A protein surface that mixes exposed aromatic rings with lysines, acids and free backbone groups poses a double problem: a binder must cover the nonpolar parts while compensating the polar groups for the water they lose. The site considered here, on the SCO2-like protein RC0042 from Rickettsia conorii, is such a surface, built largely from loops and strands.

Target sequence: MRNNKNQMYIIKIFIALAMITGIIFLCLLYSSLTPSKLKIGVKTSNMDDSPKIKFTLIDQEGKKFDSTHLQGHLSLIYFGTTYSLYDNQTLKRVEDIIKILKKENILVQVVFITLDSEHDTSEVLKKYLEKIDDNFIGLTGRVEDIEQLADQFKVFFYTSKIFDVKTNKYELQHSNFVYLISSQGKFLKHYYLGLPKNG

The starting design is a helical minibinder of 91 residues: MSEEEKKELEKAIVKFLSKTKDEDEMKFAVENLIEVAENSEDPVEFVRVFKRAVLKLEEESKDDEKFYKLLKKVKKALEKKEKIFIAREKQ

The two are predicted to dock like this:
């Protein structure tokens, strides 16, 4: 004989399932993952007109990785350094998101591109990414090749003269957007996944 | 920032913005720069250097009417953003 307690448990289970499904749909809908800052980007209807991204870099295994390796994959691309706490936190949030997407059979290739290729060698990137998700791809290479790729994404970066005593290095300042790239290697959208430093 | 750091930042911003081809690229580039400014140690000073960079590009771009007009729009937006950052510092 059913009572109000059993009926309430069944209703709570349906509400939990609906909430989980809604969260997954929001994660699938790229525009619903906005942080507190306004989204920046090209209109969605114009995304197929974007130039294809072109580059050749070196991955954390020391192998060539170029723009053709983006084909056939939905990709999230992030620029940063291995010694930034902020970049580390952002990559951990990306890892949480792709785990949710994977449960829904949505596979996302994550590509971390260093802005400091002199510090972040292939070996450094490998050790760094193993602590976050060893399926992440880390890219380094010539300074000129990094600069050319960053320019295609309009990533601004420069070395601040503010010395960070914890890392014993001058801090590299950069744009903190995560970029969504189509399976054809075209820019789709960008969004901010980090916590704002100033609110 | 020292005067040397300000000049290096200004030069970097000039180089970065000089590569923009149209209004959409300029908006995207400016939004990336504002995001760096917000996360900097001194957002007010960053925006002031940014304004100097825009003024320098404006002077160099008199022959390119489209780019010149875009830079004027950016300059106006930066004046507004500077006031917002100054207000935050007083809190």
């Amino acid at each position: 004989m059913r009572n109000n307690k059993n009926q309430m448990y069944i209703i709570k289970i349906f509400i939990a399932l609906a909430m989980i499904t809604g969260i997954i749909f929001l994660c699938l809908l790229y525009s619903s993952l906005t942080p507190s800052k306004l989204k920046i980007g090209v209109k969605t209807s114009n995304m197929d007109d974007s130039p294809k991204i072109k580059f050749t870099l070196i991955d954390q295994e020391g192998k060539k990785f170029d723009s053709t390796h983006l084909q056939g994959h939905l990709s999230l691309i992030y620029f940063g350094t291995t010694y930034s706490l902020y970049d580390n936190q952002t990559l951990k949030r990306v890892e949480d998101i792709i785990k949710i997407l994977k449960k829904e059979n949505i596979l996302v290739q994550v590509v971390f591109i260093t802005l400091d290729s002199e510090h972040d060698t292939s070996e450094v990137l490998k050790k760094y990414l193993e602590k976050i998700d060893d399926n992440f791809i880390g890219l380094t290479g010539r300074v000129e090749d990094i600069e050319q790729l960053a320019d295609q994404f309009k990533v601004f970066f420069y070395t601040s003269k503010i010395f960070d005593v914890k890392t014993n290095k001058y801090e590299l300042q950069h744009s903190n957007f995560v970029y969504l790239i189509s399976s054809q290697g075209k820019f789709l959208k960008h969004y901010y996944l980090g916590l704002p430093k100033n609110g | 920032m020292s005067e040397e750091e300000k000049k290096e930042l200004e030069k970097a911003i000039v180089k970065f913005l000089s590569k923009t081809k149209d209004e959409d690229e300029m908006k995207f580039a400016v939004e990336n720069l504002i995001e760096v400014a917000e996360n900097s140690e001194d957002p007010v000073e960053f925006v002031r250097v940014f304004k100097r960079a825009v003024l320098k590009l404006e002077e160099e771009s008199k022959d390119d009417e489209k780019f010149y007009k875009l830079l004027k729009k950016v300059k106006k937006a930066l004046e507004k953003k500077e006031k917002i950052f100054i207000a935050r510092e007083k809190q």

All structures and changes in binding described here come from computation, not experiment. Each variant is compared with the parent, the best design so far, and its substitutions, always in the binder, are kept only if it becomes the new parent.

## Variant 1: Glu5→Gln/Glu41→Tyr

Glu5, in helix 1, hydrogen-bonds to the backbone of target Lys161, while Glu41, in a loop, rests against target Ile162. Together the substitutions are expected to leave affinity about the same. Gln5 trades the hydrogen bond for contact with target Ile162, and Tyr41 only grazes target Glu171. Gains and losses may cancel.

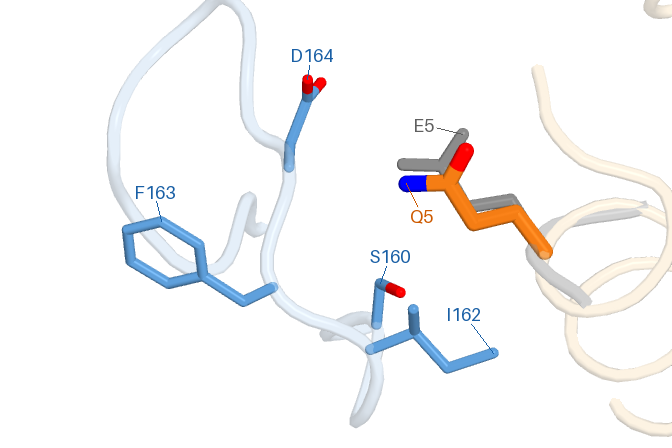
Glu5→Gln near target Ser160 and Ile162, with the old binder overlaid on the new pose, the old side chain gray, the new orange and target residues blue. Dashes in these pictures mark polar contacts in a single prediction; the description keeps to bonds found in a majority of the models.

## Variant 2: Ala29→Asp

Ala29, in helix 2, just reaches target Lys154. Predicted binding hardly changes with aspartate. A salt bridge to that lysine forms, but the pose shifts, and binder Leu9 loses target Phe156, which may offset the gain.

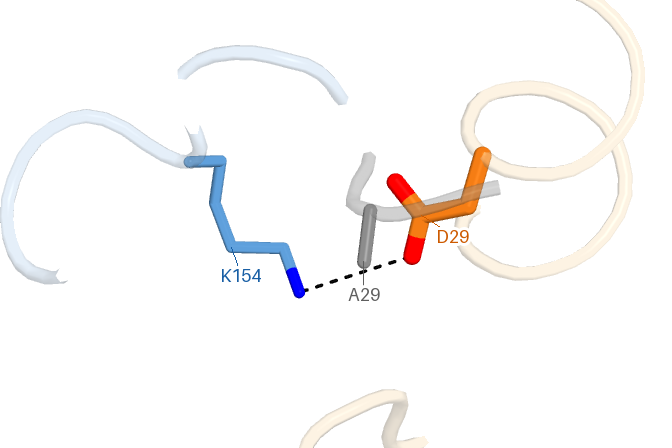
Ala29→Asp beside target Lys154.

## Variant 3: Leu33→Trp

Leu33, in helix 2, lies against target Phe156. Tryptophan is predicted to destabilize the complex. It still meets the ring, but the binder shifts and its Phe16 loses target Val155 and Phe156. The indole is probably too large for this shared hydrophobic patch.

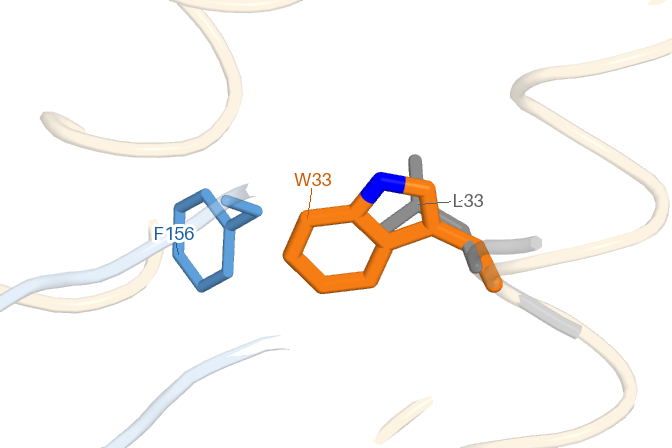
Leu33→Trp at target Phe156, with the old binder overlaid on the new pose.

## Variant 4: Glu41→Tyr

Glu41, which touches target Ile162, now changes alone. This variant is predicted to bind more tightly and becomes the parent. Tyr41 contacts target Ile162 and Glu171, hydrogen-bonding to the latter, although these contacts need not be the cause. By comparison, Gln5 seems to have masked the benefit in variant 1.

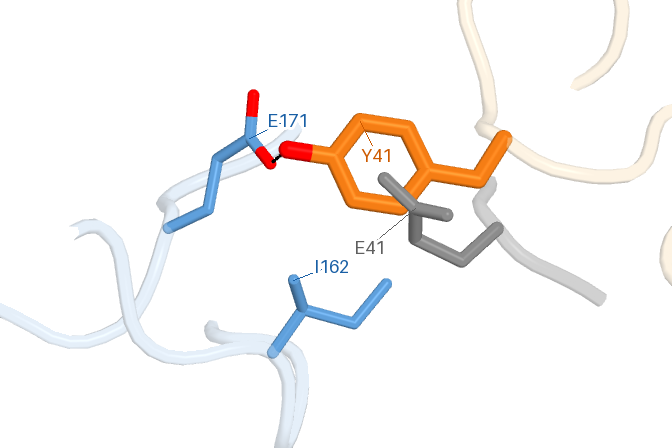
Glu41→Tyr with target Ile162 and Glu171.

## Variant 5: Glu5→Thr

Glu5 lies along target Lys161 and bonds to its backbone. Threonine is expected to reduce affinity. It scarcely reaches the lysine, and binder Tyr41 loses target Ile162. A β-branched side chain also suits a helix poorly, which may contribute.

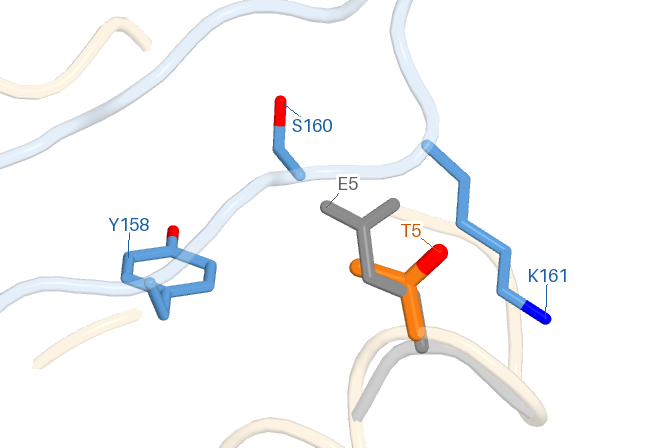
Glu5→Thr near target Tyr158, Ser160 and Lys161.

## Variant 6: Glu35→Tyr/Lys73→Tyr

Glu35, in helix 2, hydrogen-bonds to the backbone and side chain of target Asn176 and touches target Phe177 and Tyr192. Lys73, in helix 4, has no steady target contact. The predicted stability of the complex is essentially unchanged. Tyr35 gives up the backbone bond but bonds to target Tyr86, Asn176 and Tyr192, while Tyr73 meets target Ile40, perhaps an even exchange overall.

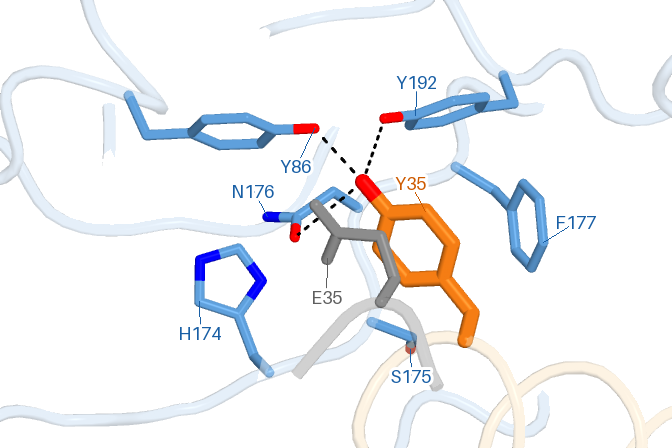
Glu35→Tyr among target Tyr86, Asn176, Phe177 and Tyr192.

## Variant 7: Glu5→Ser/Lys66→Ile

Glu5 holds the backbone of target Lys161, whereas Lys66, in helix 4, makes no lasting contact. No appreciable change in affinity is expected. Ser5 only brushes the lysine, and Ile66 stays out of the interface. The backbone bond thus appears dispensable here, so threonine's penalty may reflect its shape, unless Ile66 compensates.

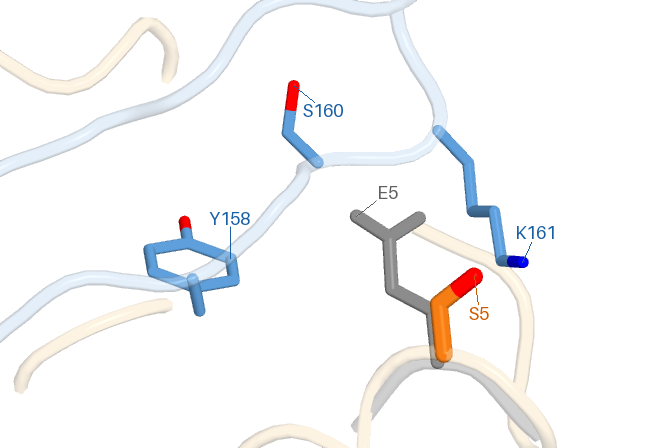
Glu5→Ser near target Tyr158, Ser160 and Lys161.

## Variant 8: Glu35→Tyr

Glu35, the partner of target Asn176, is replaced with binder Lys73 left intact. The variant is predicted to bind more weakly. Tyr35 retains the surrounding packing and bonds to target Tyr86, but both bonds to Asn176 disappear, a plausible cost. Tyr73 apparently made up for this substitution in variant 6.

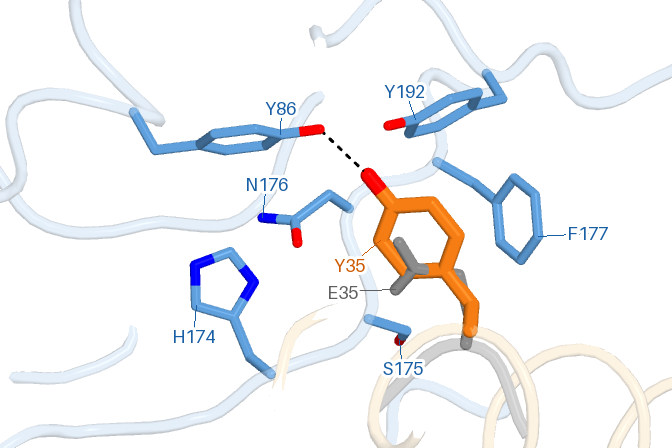
Glu35→Tyr with target Tyr86, Ser175, Asn176 and Tyr192.

## Variant 9: Phe16→Asp/Ser40→Leu

Phe16, in helix 1, covers target Lys154, Val155 and Phe156, and loop residue Ser40 skims target Gln173. The pair is predicted to destabilize the complex. Leu40 settles against Gln173, but Asp16 keeps only Phe156 and sits near target Asp151. Lost nonpolar surface and charge repulsion are likely causes, though neither substitution is tested alone.

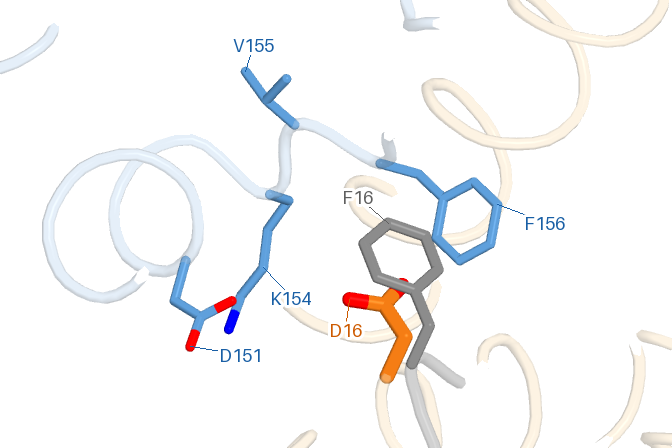
Phe16→Asp near target Asp151, Lys154, Val155 and Phe156.

## Variant 10: Tyr41→Lys

Tyr41 contacts target Ile162 and Glu171. With lysine, the design is predicted to bind about as tightly. Lys41 makes only glancing contact with Ile162, suggesting that the ring and its hydrogen bond are not required.

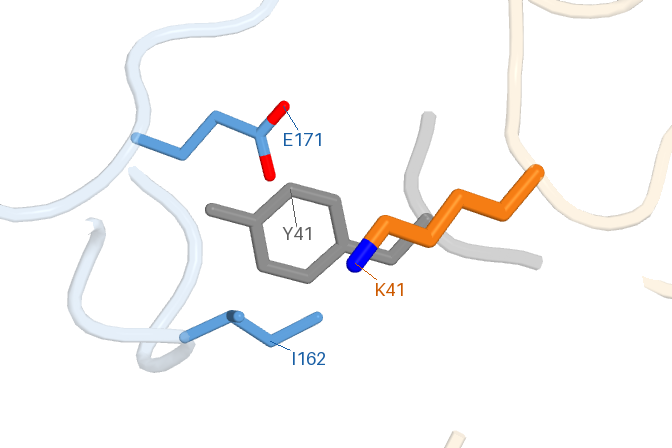
Tyr41→Lys with target Ile162 and Glu171.

## Variant 11: Tyr41→Asp

The same tyrosine, bonded to target Glu171, now gives way to an acid. Expected affinity stays level, although Asp41 loses the packing and brings its negative charge close to Glu171. The contacts do not explain this tolerance.

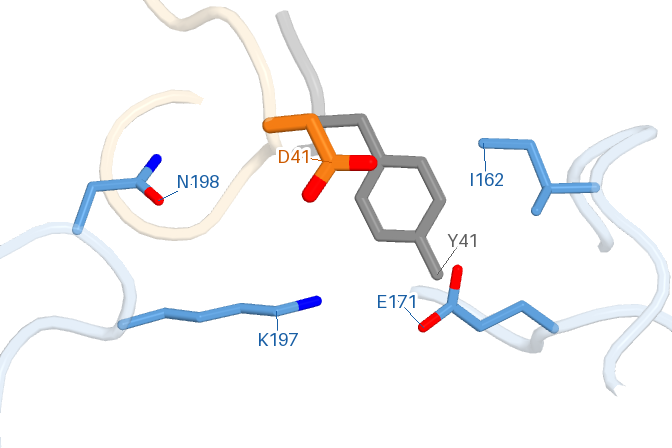
Tyr41→Asp near target Ile162, Glu171 and Lys197.

## Variant 12: Val36→Leu

Val36, in helix 2, fits against target Phe156, His174 and Ser175. Lengthening it is expected to reduce affinity. Leu36 keeps Phe156 but exchanges the other two for target Gln173, and the pose shifts. There seems to be little room for the extra carbon.

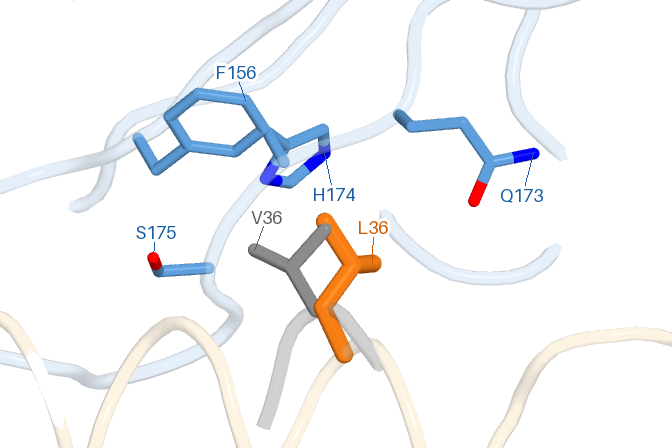
Val36→Leu among target Phe156, Gln173, His174 and Ser175.

## Variant 13: Lys73→Gln

Lys73 has no regular partner on the target. Glutamine is predicted neither to stabilize nor to destabilize the complex. It finds no partner either, which probably explains the indifference, although binder Glu35 switches from target Asn176 to target Lys197.

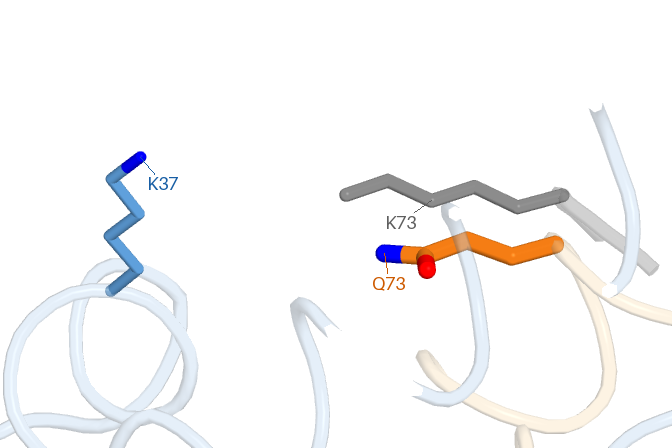
Lys73→Gln with target Lys37.

## Variant 14: Val36→Thr

Val36, against target Phe156, His174 and Ser175, now has one methyl replaced by a hydroxyl. Weaker binding is predicted. Of those partners, Thr36 retains only Phe156. Since threonine nearly matches valine in shape, and leucine also fared worse, the position appears sensitive to both polarity and size.

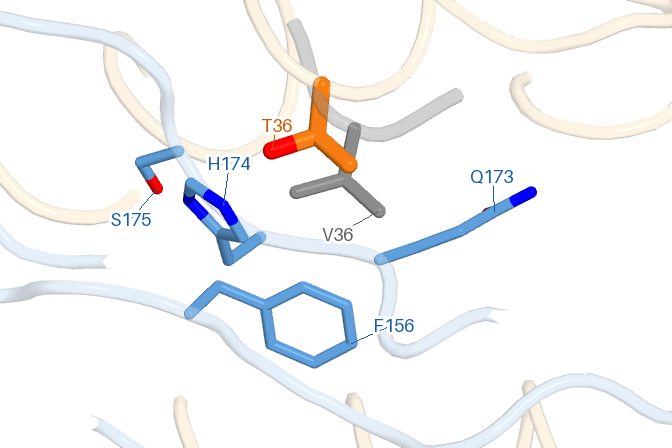
Val36→Thr beside target Phe156, His174 and Ser175.

## Variant 15: Glu25→Tyr

Glu25, in helix 2, forms a salt bridge with target Lys154. The prediction is that tyrosine probably reduces affinity. Its ring lies instead against target Met47, Ser50 and Pro51, which may not repay the lost charge pair.

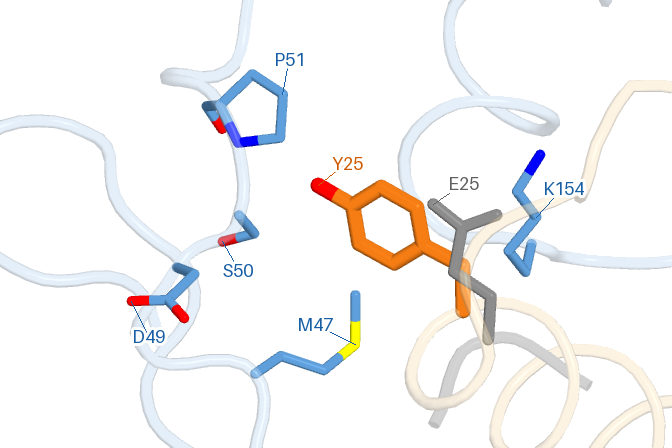
Glu25→Tyr with target Met47, Ser50, Pro51 and Lys154.

## Variant 16: Glu8→Leu/Tyr41→Glu

Glu8, in helix 1, makes a salt bridge with target Lys161. Tyr41, touching target Ile162 and Glu171, reverts to its starting identity. The combination is predicted to stabilize the complex and becomes the parent.

In a shifted pose, Leu8 lies against target Lys161, binder Glu4 takes over the salt bridge, and binder Ala12 gains target Tyr158. Glu41 has no steady contact. Because this design differs from the start only by Leu8, the leucine is the likely source of the gain. Lysine offers a hydrocarbon stem as well as a charged tip, and separate residues can serve each.

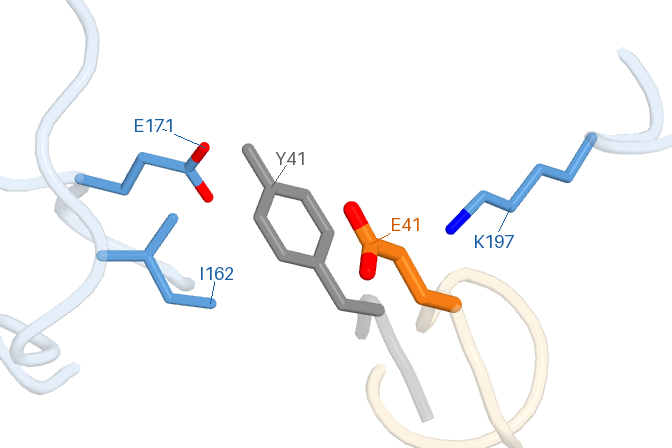
Tyr41→Glu near target Ile162, Glu171 and Lys197.

## Variant 17: Asp24→Lys/Asn32→Phe

In helix 2, Asp24 lightly touches target Thr44 and Ser45, while Asn32 hydrogen-bonds to target Ser175, Tyr179 and the backbone of Lys154. This variant is predicted to bind far more weakly. No reliable pose emerges, so new contacts cannot be assigned. Forcing a bulky ring into the asparagine's polar network is the likelier cause, but the charge reversal may contribute.

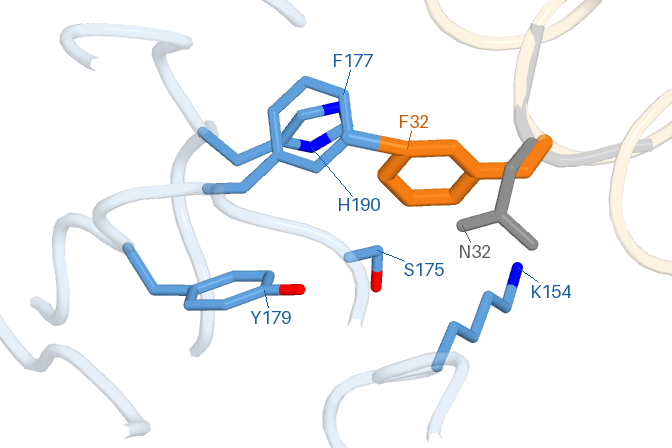
Asn32→Phe near target Lys154, Ser175 and Tyr179, with the old binder overlaid on the uncertain new pose.

## Variant 18: Glu25→Tyr

Glu25 still pairs with target Lys154 in the parent carrying Leu8. Here tyrosine is predicted to destabilize the complex, with less doubt than before. Tyr25 stays against the lysine, and the pose shifts. The two attempts place the ring differently but both lose the salt bridge, suggesting that the charge matters.

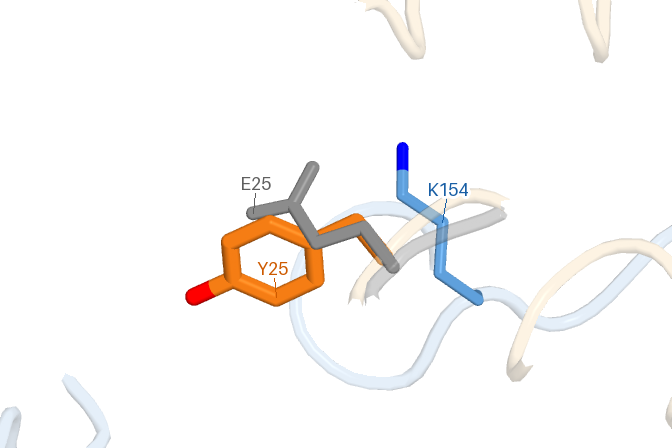
Glu25→Tyr beside target Lys154.

## Variant 19: Phe28→Leu

Phe28, in helix 2, touches target Met47, Phe153, Lys154, Tyr179, Phe187 and His190. Leucine is expected to enhance affinity greatly, and it is kept. Leu28 retains only Lys154 and His190, but binder Thr20 and Ala29 now close on target Lys154, and binder Leu8 reaches target Tyr158. The smaller side chain may let both helices seat better, so a residue's own contacts can be a poor guide to its value.

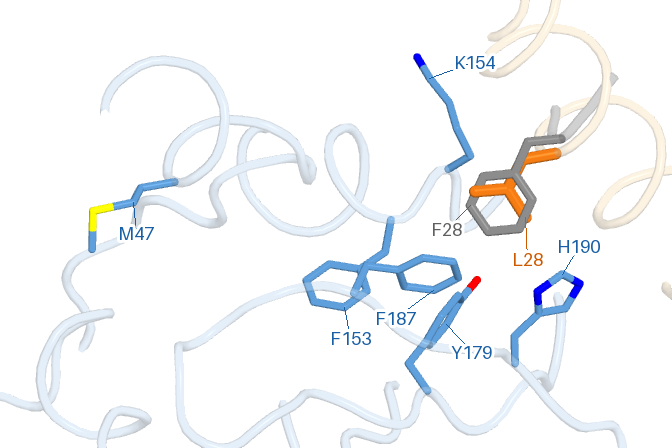
Phe28→Leu among target Met47, Phe153, Lys154, Tyr179, Phe187 and His190.

## What the target wants

The best design is variant 19, which differs from the start by Glu8→Leu/Phe28→Leu and is predicted to bind far more tightly, with a confidently modelled interface.

Final sequence: MSEEEKKLLEKAIVKFLSKTKDEDEMKLAVENLIEVAENSEDPVEFVRVFKRAVLKLEEESKDDEKFYKLLKKVKKALEKKEKIFIAREKQ

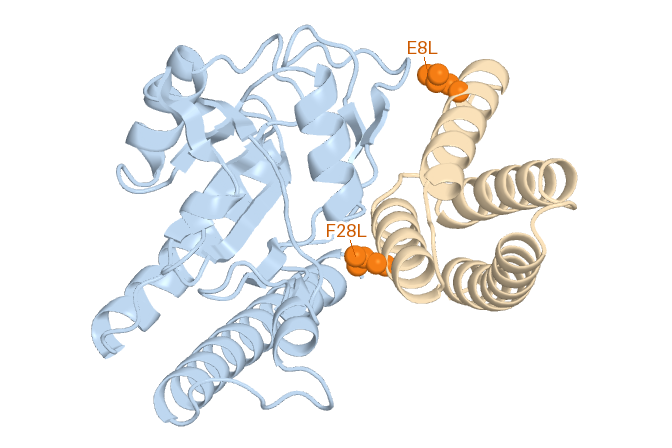
The final complex, with the target pale blue, the binder pale orange and side chains that differ from the start as orange spheres.

The predictions favor a nonpolar cluster around target Phe156, supplied by binder Leu9, Ala12, Ile13, Phe16 and Leu33, with a compact valine nearby at position 36. At target Lys154 and Lys161, they favor combining a leucine with an acid: binder Leu28 and Glu25 for the first, Leu8 and Glu4 for the second. For the polar patch at target Ser175, Asn176 and Tyr179, they favor keeping the hydrogen bonds of binder Asn32 and Glu35, although the evidence for Asn32, as for Phe16, comes from a double substitution.

Binder positions 41 and 73 appear tolerant. Elsewhere, the predictions argue against extra bulk at 28, 33 or 36, threonine at 5 or 36, tyrosine at 25 or on its own at 35, and probably an acid at 16 or an aromatic ring at 32.